User: How does this antibody Fv sit on its target, a bacterial mRNA interferase?

Target: MNRGDVYWVNLDPTTGSEINKLRPCVLVGATPINQARRTVVVVPLSTSATARPPITISVSCLGKQVTAVCDQIRTVDKSRLKNVAGSLSDKDLNALDDGLRQILCL

Starting design: VH: EVQLLESGGGLVQPGGSLRLSCAVSGITFGASYFNWVRQAPGKGLEWIGIIDDDGSTDYATWAKGRFTISRDNSKNTVYLQMNSLRAEDTAVYYCARIDFSGLIKVGLDLWGQGTLVTVSS VL: DIQMTQSPSSVSASVGDRVTITCQSSPSISDEDLSWYQQKPGKAPKLLIYEAKFLFSGVPSRFSGSGSGTDFTLTISSLQPEDFATYYCGGEDDNTYIMTFGGGTKVEIK

Backbone model:
Amino acid sequence: MNRGDVYWVNLDPTTGSEINKLRPCVLVGATPINQARRTVVVVPLSTSATARPPITISVSCLGKQVTAVCDQIRTVDKSRLKNVAGSLSDKDLNALDDGLRQILCL
Amino acid sequence: EVQLLESGGGLVQPGGSLRLSCAVSGITFGASYFNWVRQAPGKGLEWIGIIDDDGSTDYATWAKGRFTISRDNSKNTVYLQMNSLRAEDTAVYYCARIDFSGLIKVGLDLWGQGTLVTVSS
Amino acid sequence: DIQMTQSPSSVSASVGDRVTITCQSSPSISDEDLSWYQQKPGKAPKLLIYEAKFLFSGVPSRFSGSGSGTDFTLTISSLQPEDFATYYCGGEDDNTYIMTFGGGTKVEIK
């Protein structure tokens, strides 16, 4: 489970405007932490959202442009991770990092 | 290669019960979501329900209470238990899956050939 | 459960004709949750279009999908003999995995 890997993640149950159901999500936590802990930190990807940095960032996975929804960042138990769907490039991970720094005030 | 083979159809009396099986061949059974869909003779498609890889289910409102989907991962088989059958339940019953192996949910990309259930006196 | 209203219920057309089929959802659904299927007599349905607009593997480019929200369209740009079949839209609810099919559109030889 490496930082930048994309998994299908069961995000249910949720409440309100939280992104729900089985969604592709990118792992944004550090790889050693992902390996050592029972939980991982993810950002959901959407094919329908419009990129509006810093909140939503356009990234590419499996030759497809998708949108990372940074303000929906969350921790999930590893049991919620289903199949691997791909990974982000270092370039797209850097863009995602910039978006996360801004929305989290880091 | 993944294949879906329905079985267990046949003639049943009104009020009766029947269990359909969907045998799945291929190594992706444990990672796949399976659906049951029916089609009455000369009618359109009607979605029944879905079972995920953990065994959680969701059903069309009309099917709740009468129809139950289950899976046995050791046998690579999905089941549809149908109770209190009525004449309007006469249909071909299909097993179908949703593919989550890529980035995008692909819809019902693999279907079985169907099994006929006839509910008649 | 969502409602999917498909029209027309049938269309009579000739080889080479442009055919347009529509589905309306109530309430609206995400494009990610709309798919189109083809069914020939005595056979199981086949997936044609997923996420409202993307062709499934092996589907000819004369098929296309469009629309969003509540209104979705399947177009066959130049009808071929093998395209005479019944077509269904399928929509998934935004909050659940519950799916609903449209009533179907039978495409027949004129």

Reply: Every structure and binding outcome here is predicted from modeled complexes, not measured. Numbering is sequential along each chain, and heavy and light denote the binder's chains.

In CDR-H3, heavy Phe100 rests against target Trp8 and Leu22. The light chain's CDR-L3 gathers around target Lys21. Salt bridges join heavy Asp53 and Asp54 to target Lys82, and light Glu32 to target Arg23. Each step builds on the best design so far, the parent sequence.

User: Heavy D53P+F100V replaces a partner of target Lys82 and the ring against Trp8 and Leu22. Does it lose predicted affinity?

Reply: Yes, predicted affinity is lost. No reliable pose emerges, and either change could be responsible.

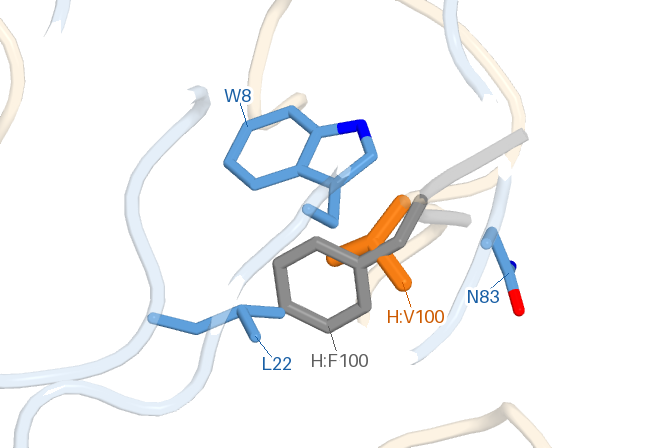
Heavy F100V with target Trp8, Leu22 and Asn83, showing the old side chain gray, the new orange and target residues blue. Only one of the repeated predictions is pictured each time, with dashes for its possible hydrogen bonds; the description keeps to bonds found in a majority of the models.

User: Heavy Gly102 hydrogen-bonds through its backbone to target Trp8. Does G102Q retain, exceed or fall short of the parent sequence's predicted binding?

Reply: It is predicted to fall short. Its placement is uncertain, but glutamine may be too bulky here.

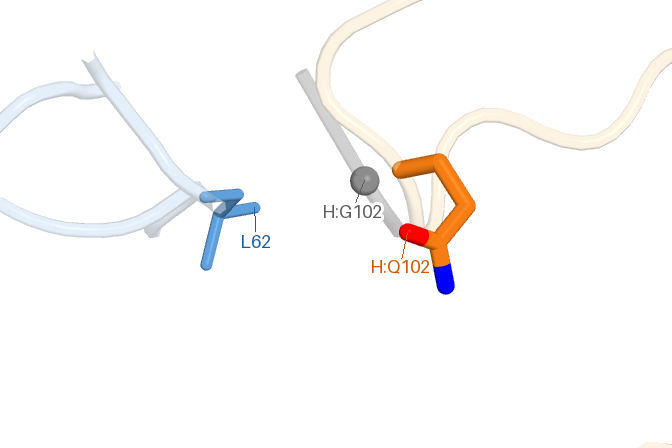
Heavy G102Q with target Leu62.

User: Heavy Tyr33 touches target Leu22, while light Tyr97 lies against target Lys21 and bonds to Leu22's backbone. How would heavy Y33R + light Y97G change the interaction?

Reply: It would weaken the modeled interaction, leaving no dependable pose. Losing either ring could cost packing.

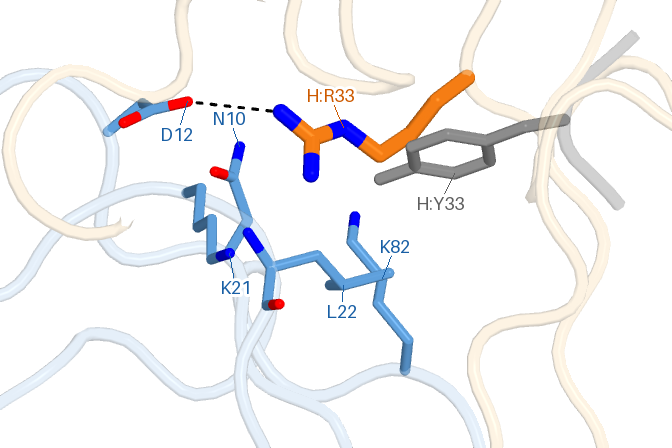
Heavy Y33R with target Asn10, Asp12, Lys21, Leu22 and Lys82.

User: If heavy G102A were made, at the glycine bonded to target Trp8, would the binder lose grip?

Reply: No, its predicted grip stays about the same. The backbone bond survives, suggesting room for a methyl group. The parent sequence keeps glycine.

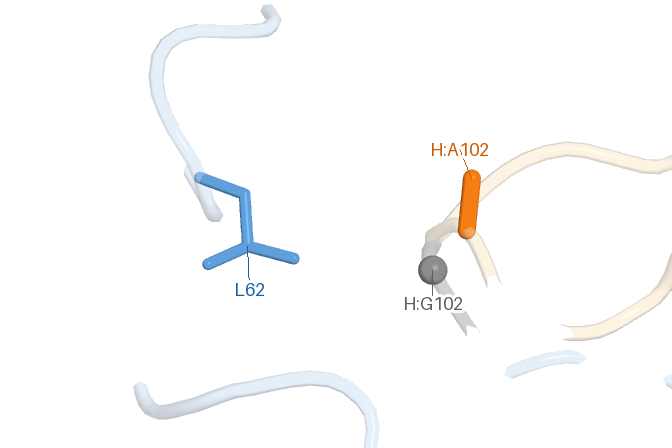
Heavy G102A with target Leu62.

User: Heavy F100Y + light Y97R changes the rings against target Trp8 and Lys21, respectively. Does the modeled binder attach better?

Reply: No, it is expected to attach less well. Its contacts are unresolved, and the two effects cannot be separated.

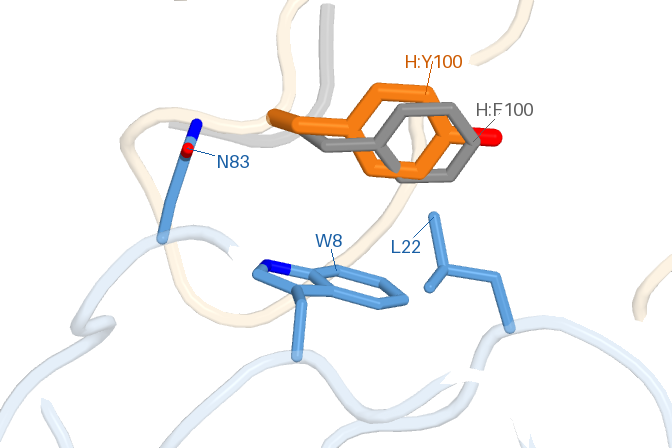
Heavy F100Y with target Trp8, Leu22 and Asn83.

User: Does heavy F100L, replacing the ring on target Trp8 and Leu22, make a weaker binder?

Reply: Yes, a weaker one in prediction, with no settled pose. Leucine is hydrophobic too, so the ring's flat shape probably matters.

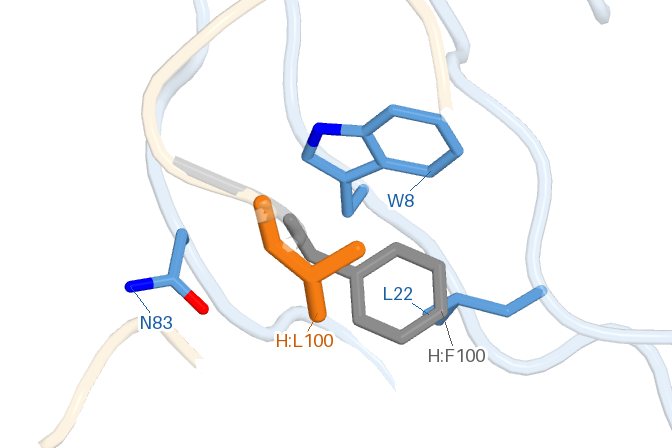
Heavy F100L with target Trp8, Leu22 and Asn83.

User: Light Asn95 in CDR-L3 only grazes target Asn20 and Lys21. Does N95D lose affinity?

Reply: No, predicted affinity is roughly preserved. Aspartate also just brushes them, apparently too loosely for its charge to help. It is not kept.

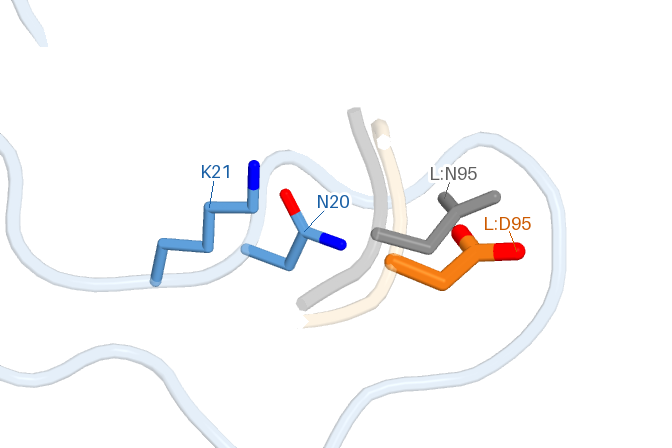
Light N95D with target Asn20 and Lys21.

User: How does heavy F100Y alone, at the contact with target Trp8 and Leu22, measure up to the parent sequence?

Reply: Its computed binding falls short. No trustworthy pose shows why, though the added hydroxyl may be costly in a hydrophobic spot.

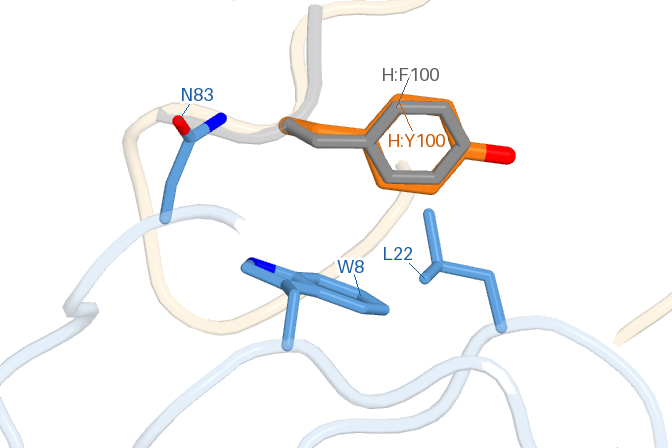
Heavy F100Y with target Trp8, Leu22 and Asn83.

User: Heavy Gly102 and light Asp93 make backbone bonds to target Trp8 and Lys21, respectively. What would heavy G102Q + light D93N do to the interaction?

Reply: It is predicted to weaken it, and the pose is unclear. G102Q already hurts alone, so this says little about D93N.

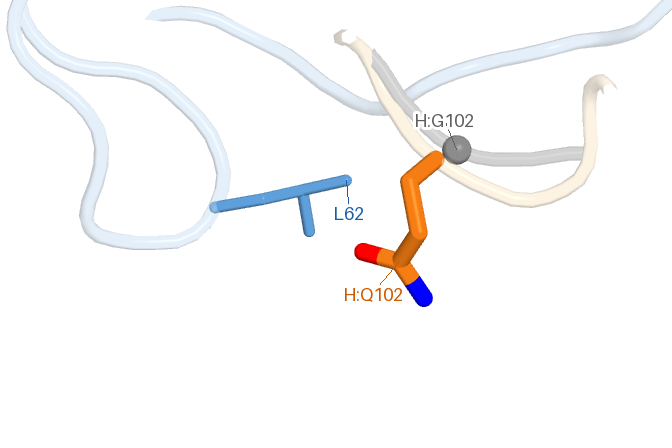
Heavy G102Q with target Leu62.

User: Heavy Leu103 in CDR-H3 contacts target Pro24, Cys61 and Val66, while light Asn95 skims target Asn20 and Lys21. Would heavy L103I + light N95R lose grip?

Reply: No, its predicted grip would tighten, and it becomes the parent sequence. Heavy Ile103 meets target Cys61 and Leu62, while light Arg95 hydrogen-bonds to target Thr14 and the backbones of Thr14 and Gly16. Light Phe54 loses contact with target Lys64. Arginine's reach or isoleucine's branched shape could explain the gain.

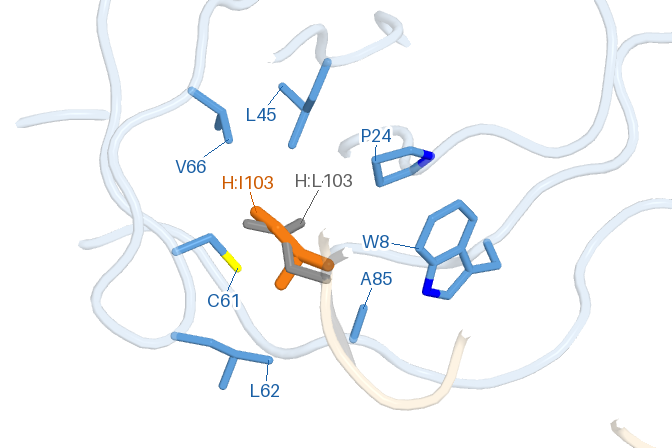
Heavy L103I with target residues including Pro24, Cys61, Leu62 and Val66.

User: Heavy Tyr33 touches target Leu22, and light Glu92 pairs with target Lys21. After heavy Y33R + light E92D, does the binder attach better?

Reply: No, it is predicted to attach far less well and cannot be placed reliably. Arginine may suit Leu22 poorly, and the shorter acid may miss Lys21.

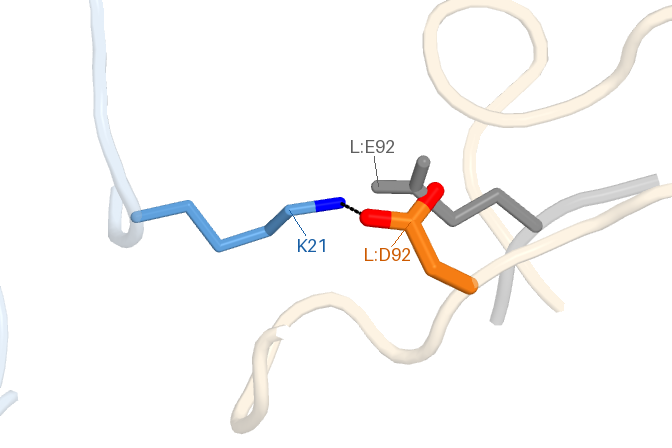
Light E92D with target Lys21.

User: Heavy Lys105 sits near the like-charged target Lys21, to which light Thr96 makes a backbone bond. Does heavy K105I + light T96W make a weaker binder?

Reply: Yes, a weaker one as modeled. Heavy Ile105 touches target Trp8, but light Trp96 hardly reaches Lys21, and light Arg95 loses its bond to target Gly16. The lost bonds may outweigh any relief from repulsion.

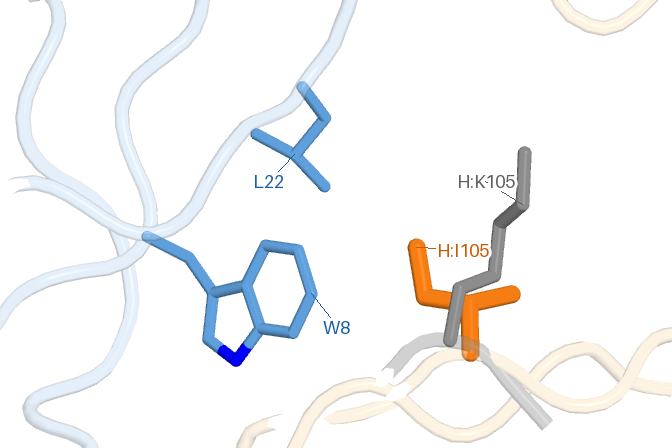
Heavy K105I with target Trp8 and Leu22.

User: Light Glu32 in CDR-L1 bonds to target Arg23, Ser46, Thr47 and Ser48, and heavy Phe100's backbone to target Trp8 and Asn83. Does heavy F100P + light E32M lose affinity?

Reply: Yes, much predicted affinity is lost, and no credible pose remains. Proline lacks the aromatic ring and backbone NH, and methionine cannot form a salt bridge. Either could hurt.

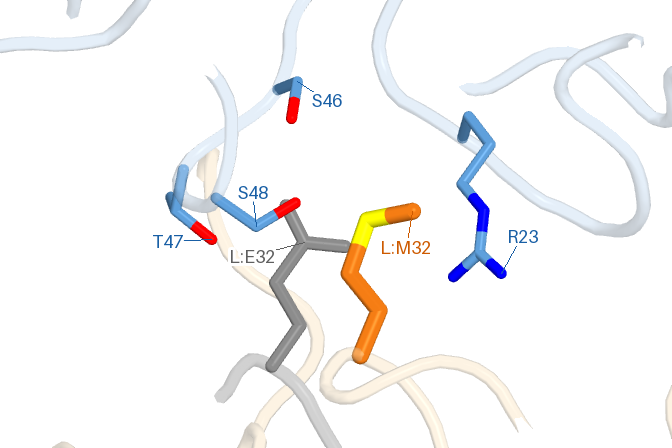
Light E32M with target Arg23, Ser46, Thr47 and Ser48.

User: Heavy Ala31 in CDR-H1 makes no lasting target contact. Does A31I retain, exceed or fall short of the parent sequence's binding?

Reply: Its predicted binding far exceeds it, and the change is carried forward. Ile31 nestles against target Leu22, Lys82 and Asn83, probably filling space that alanine cannot reach.

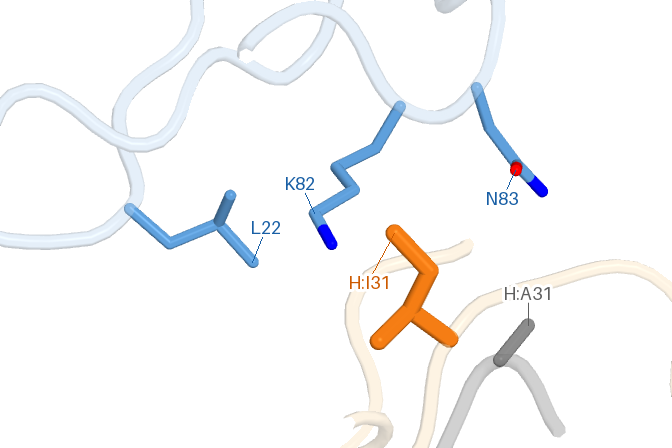
Heavy A31I with target Leu22, Lys82 and Asn83.

User: Heavy Asp54 in CDR-H2 forms a salt bridge with target Lys82. How would D54S change the interaction?

Reply: It likely wouldn't change the modeled strength, so aspartate stays. Serine makes no stable contact, and light Glu32 loses a bond to target Ser48. Heavy Asp53 may be partner enough for Lys82.

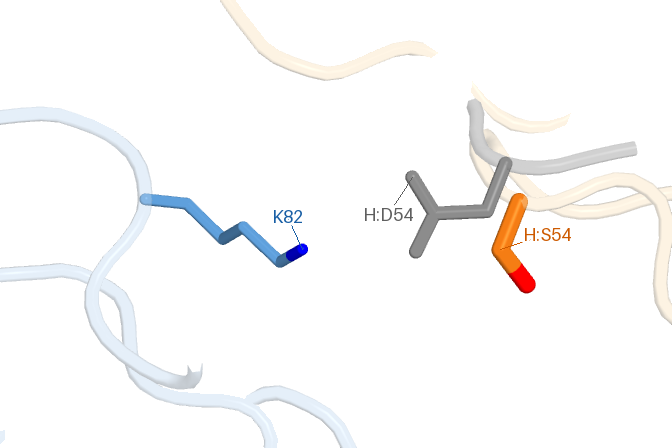
Heavy D54S with target Lys82.

User: Heavy Phe100 lies on target Trp8 and Leu22, and light Arg95 bonds to target Gly16's backbone. Would heavy F100P + light R95N lose grip?

Reply: Yes, its predicted grip would loosen greatly, with no clear pose. Earlier steps make proline the likelier cause, but losing arginine may contribute.

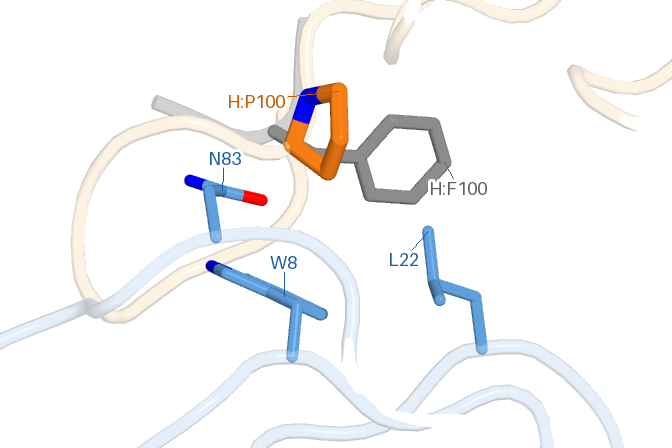
Heavy F100P with target Trp8, Leu22 and Asn83.

User: Neither heavy Gly107 in CDR-H3 nor light Phe56 in CDR-L2 consistently touches the target. After heavy G107P + light F56Q, does the binder attach better?

Reply: Yes, it is predicted to attach better, and both changes join the parent sequence. Contacts do not explain this: neither new residue holds the target, and light Asp33 loses a salt bridge to target Lys21. Proline might stiffen the loop, but its effect is not isolated.

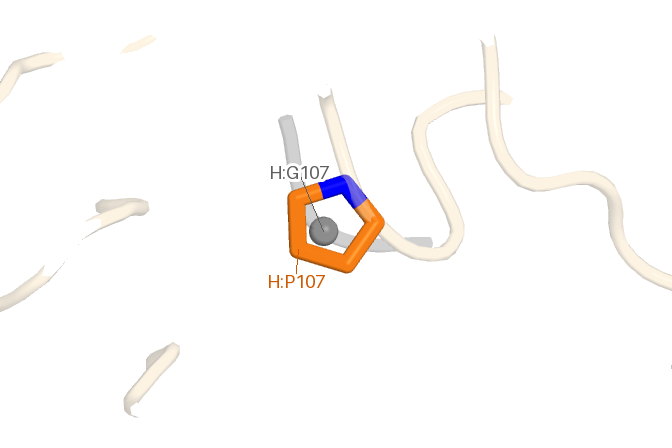
Heavy G107P, with no target residue near enough to draw.

User: Heavy F100Y+K105F changes the ring on target Trp8 and Leu22 and the lysine near target Lys21. Is this a weaker binder?

Reply: Yes, it is predicted to be weaker. Both new rings contact Trp8 and Leu22, and heavy Tyr100 keeps the backbone bond and touches target Asn83. However, heavy Ile31 loses target Leu22 and Lys82, and heavy Ile104 loses target Thr47. The added bulk may displace useful neighbors.

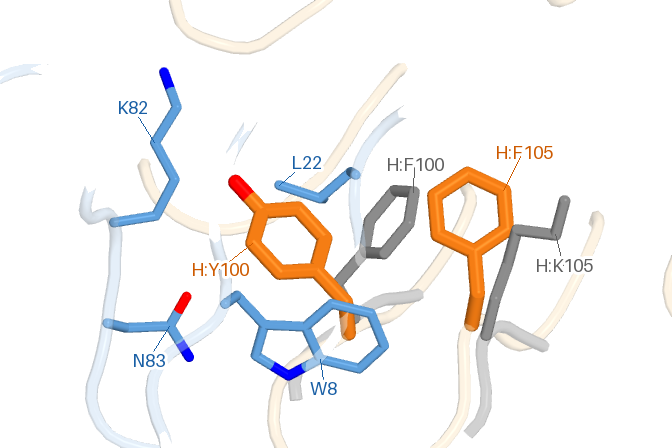
Heavy F100Y+K105F with target Trp8, Leu22, Lys82 and Asn83.

User: Which design comes out best, and what does this target want?

Reply: The best carries heavy A31I+L103I+G107P and light F56Q+N95R. It is predicted to bind far better than the start, with a confidently modeled interface.

Final design: VH: EVQLLESGGGLVQPGGSLRLSCAVSGITFGISYFNWVRQAPGKGLEWIGIIDDDGSTDYATWAKGRFTISRDNSKNTVYLQMNSLRAEDTAVYYCARIDFSGIIKVPLDLWGQGTLVTVSS VL: DIQMTQSPSSVSASVGDRVTITCQSSPSISDEDLSWYQQKPGKAPKLLIYEAKFLQSGVPSRFSGSGSGTDFTLTISSLQPEDFATYYCGGEDDRTYIMTFGGGTKVEIK

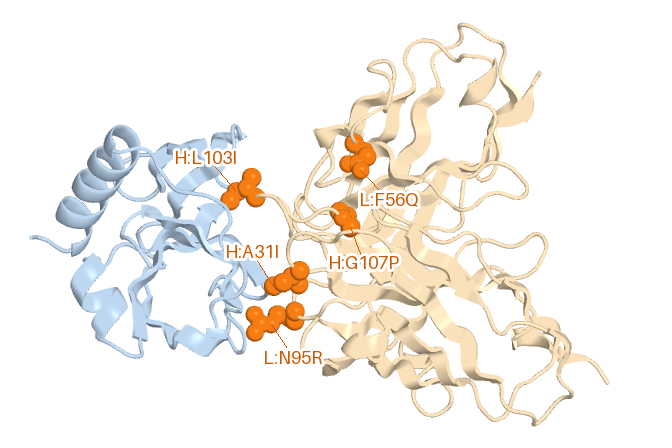
The final complex, with the target pale blue, the binder pale orange and side chains that differ from the start as orange spheres.

The predictions favor hydrophobic cover over target Trp8 and Leu22, with phenylalanine at heavy 100 and isoleucine at heavy 31, the clearest single gain. Heavy 102 should stay small. Heavy Tyr33 and light Tyr97 also look worth keeping, though they are only changed in pairs.

Around that patch, the favored design sets acids against the target's basic residues: light Glu32 at Arg23, light Glu92 at Lys21 and heavy Asp53 at Lys82, where heavy Asp54 appears dispensable. Heavy Ile103 with light Arg95, and heavy Pro107 with light Gln56, are favored as pairs.

The predictions argue against even conservative replacement of heavy Phe100 with leucine or tyrosine, against glutamine at heavy 102, and against adding bulk that gains one contact at the expense of its neighbors.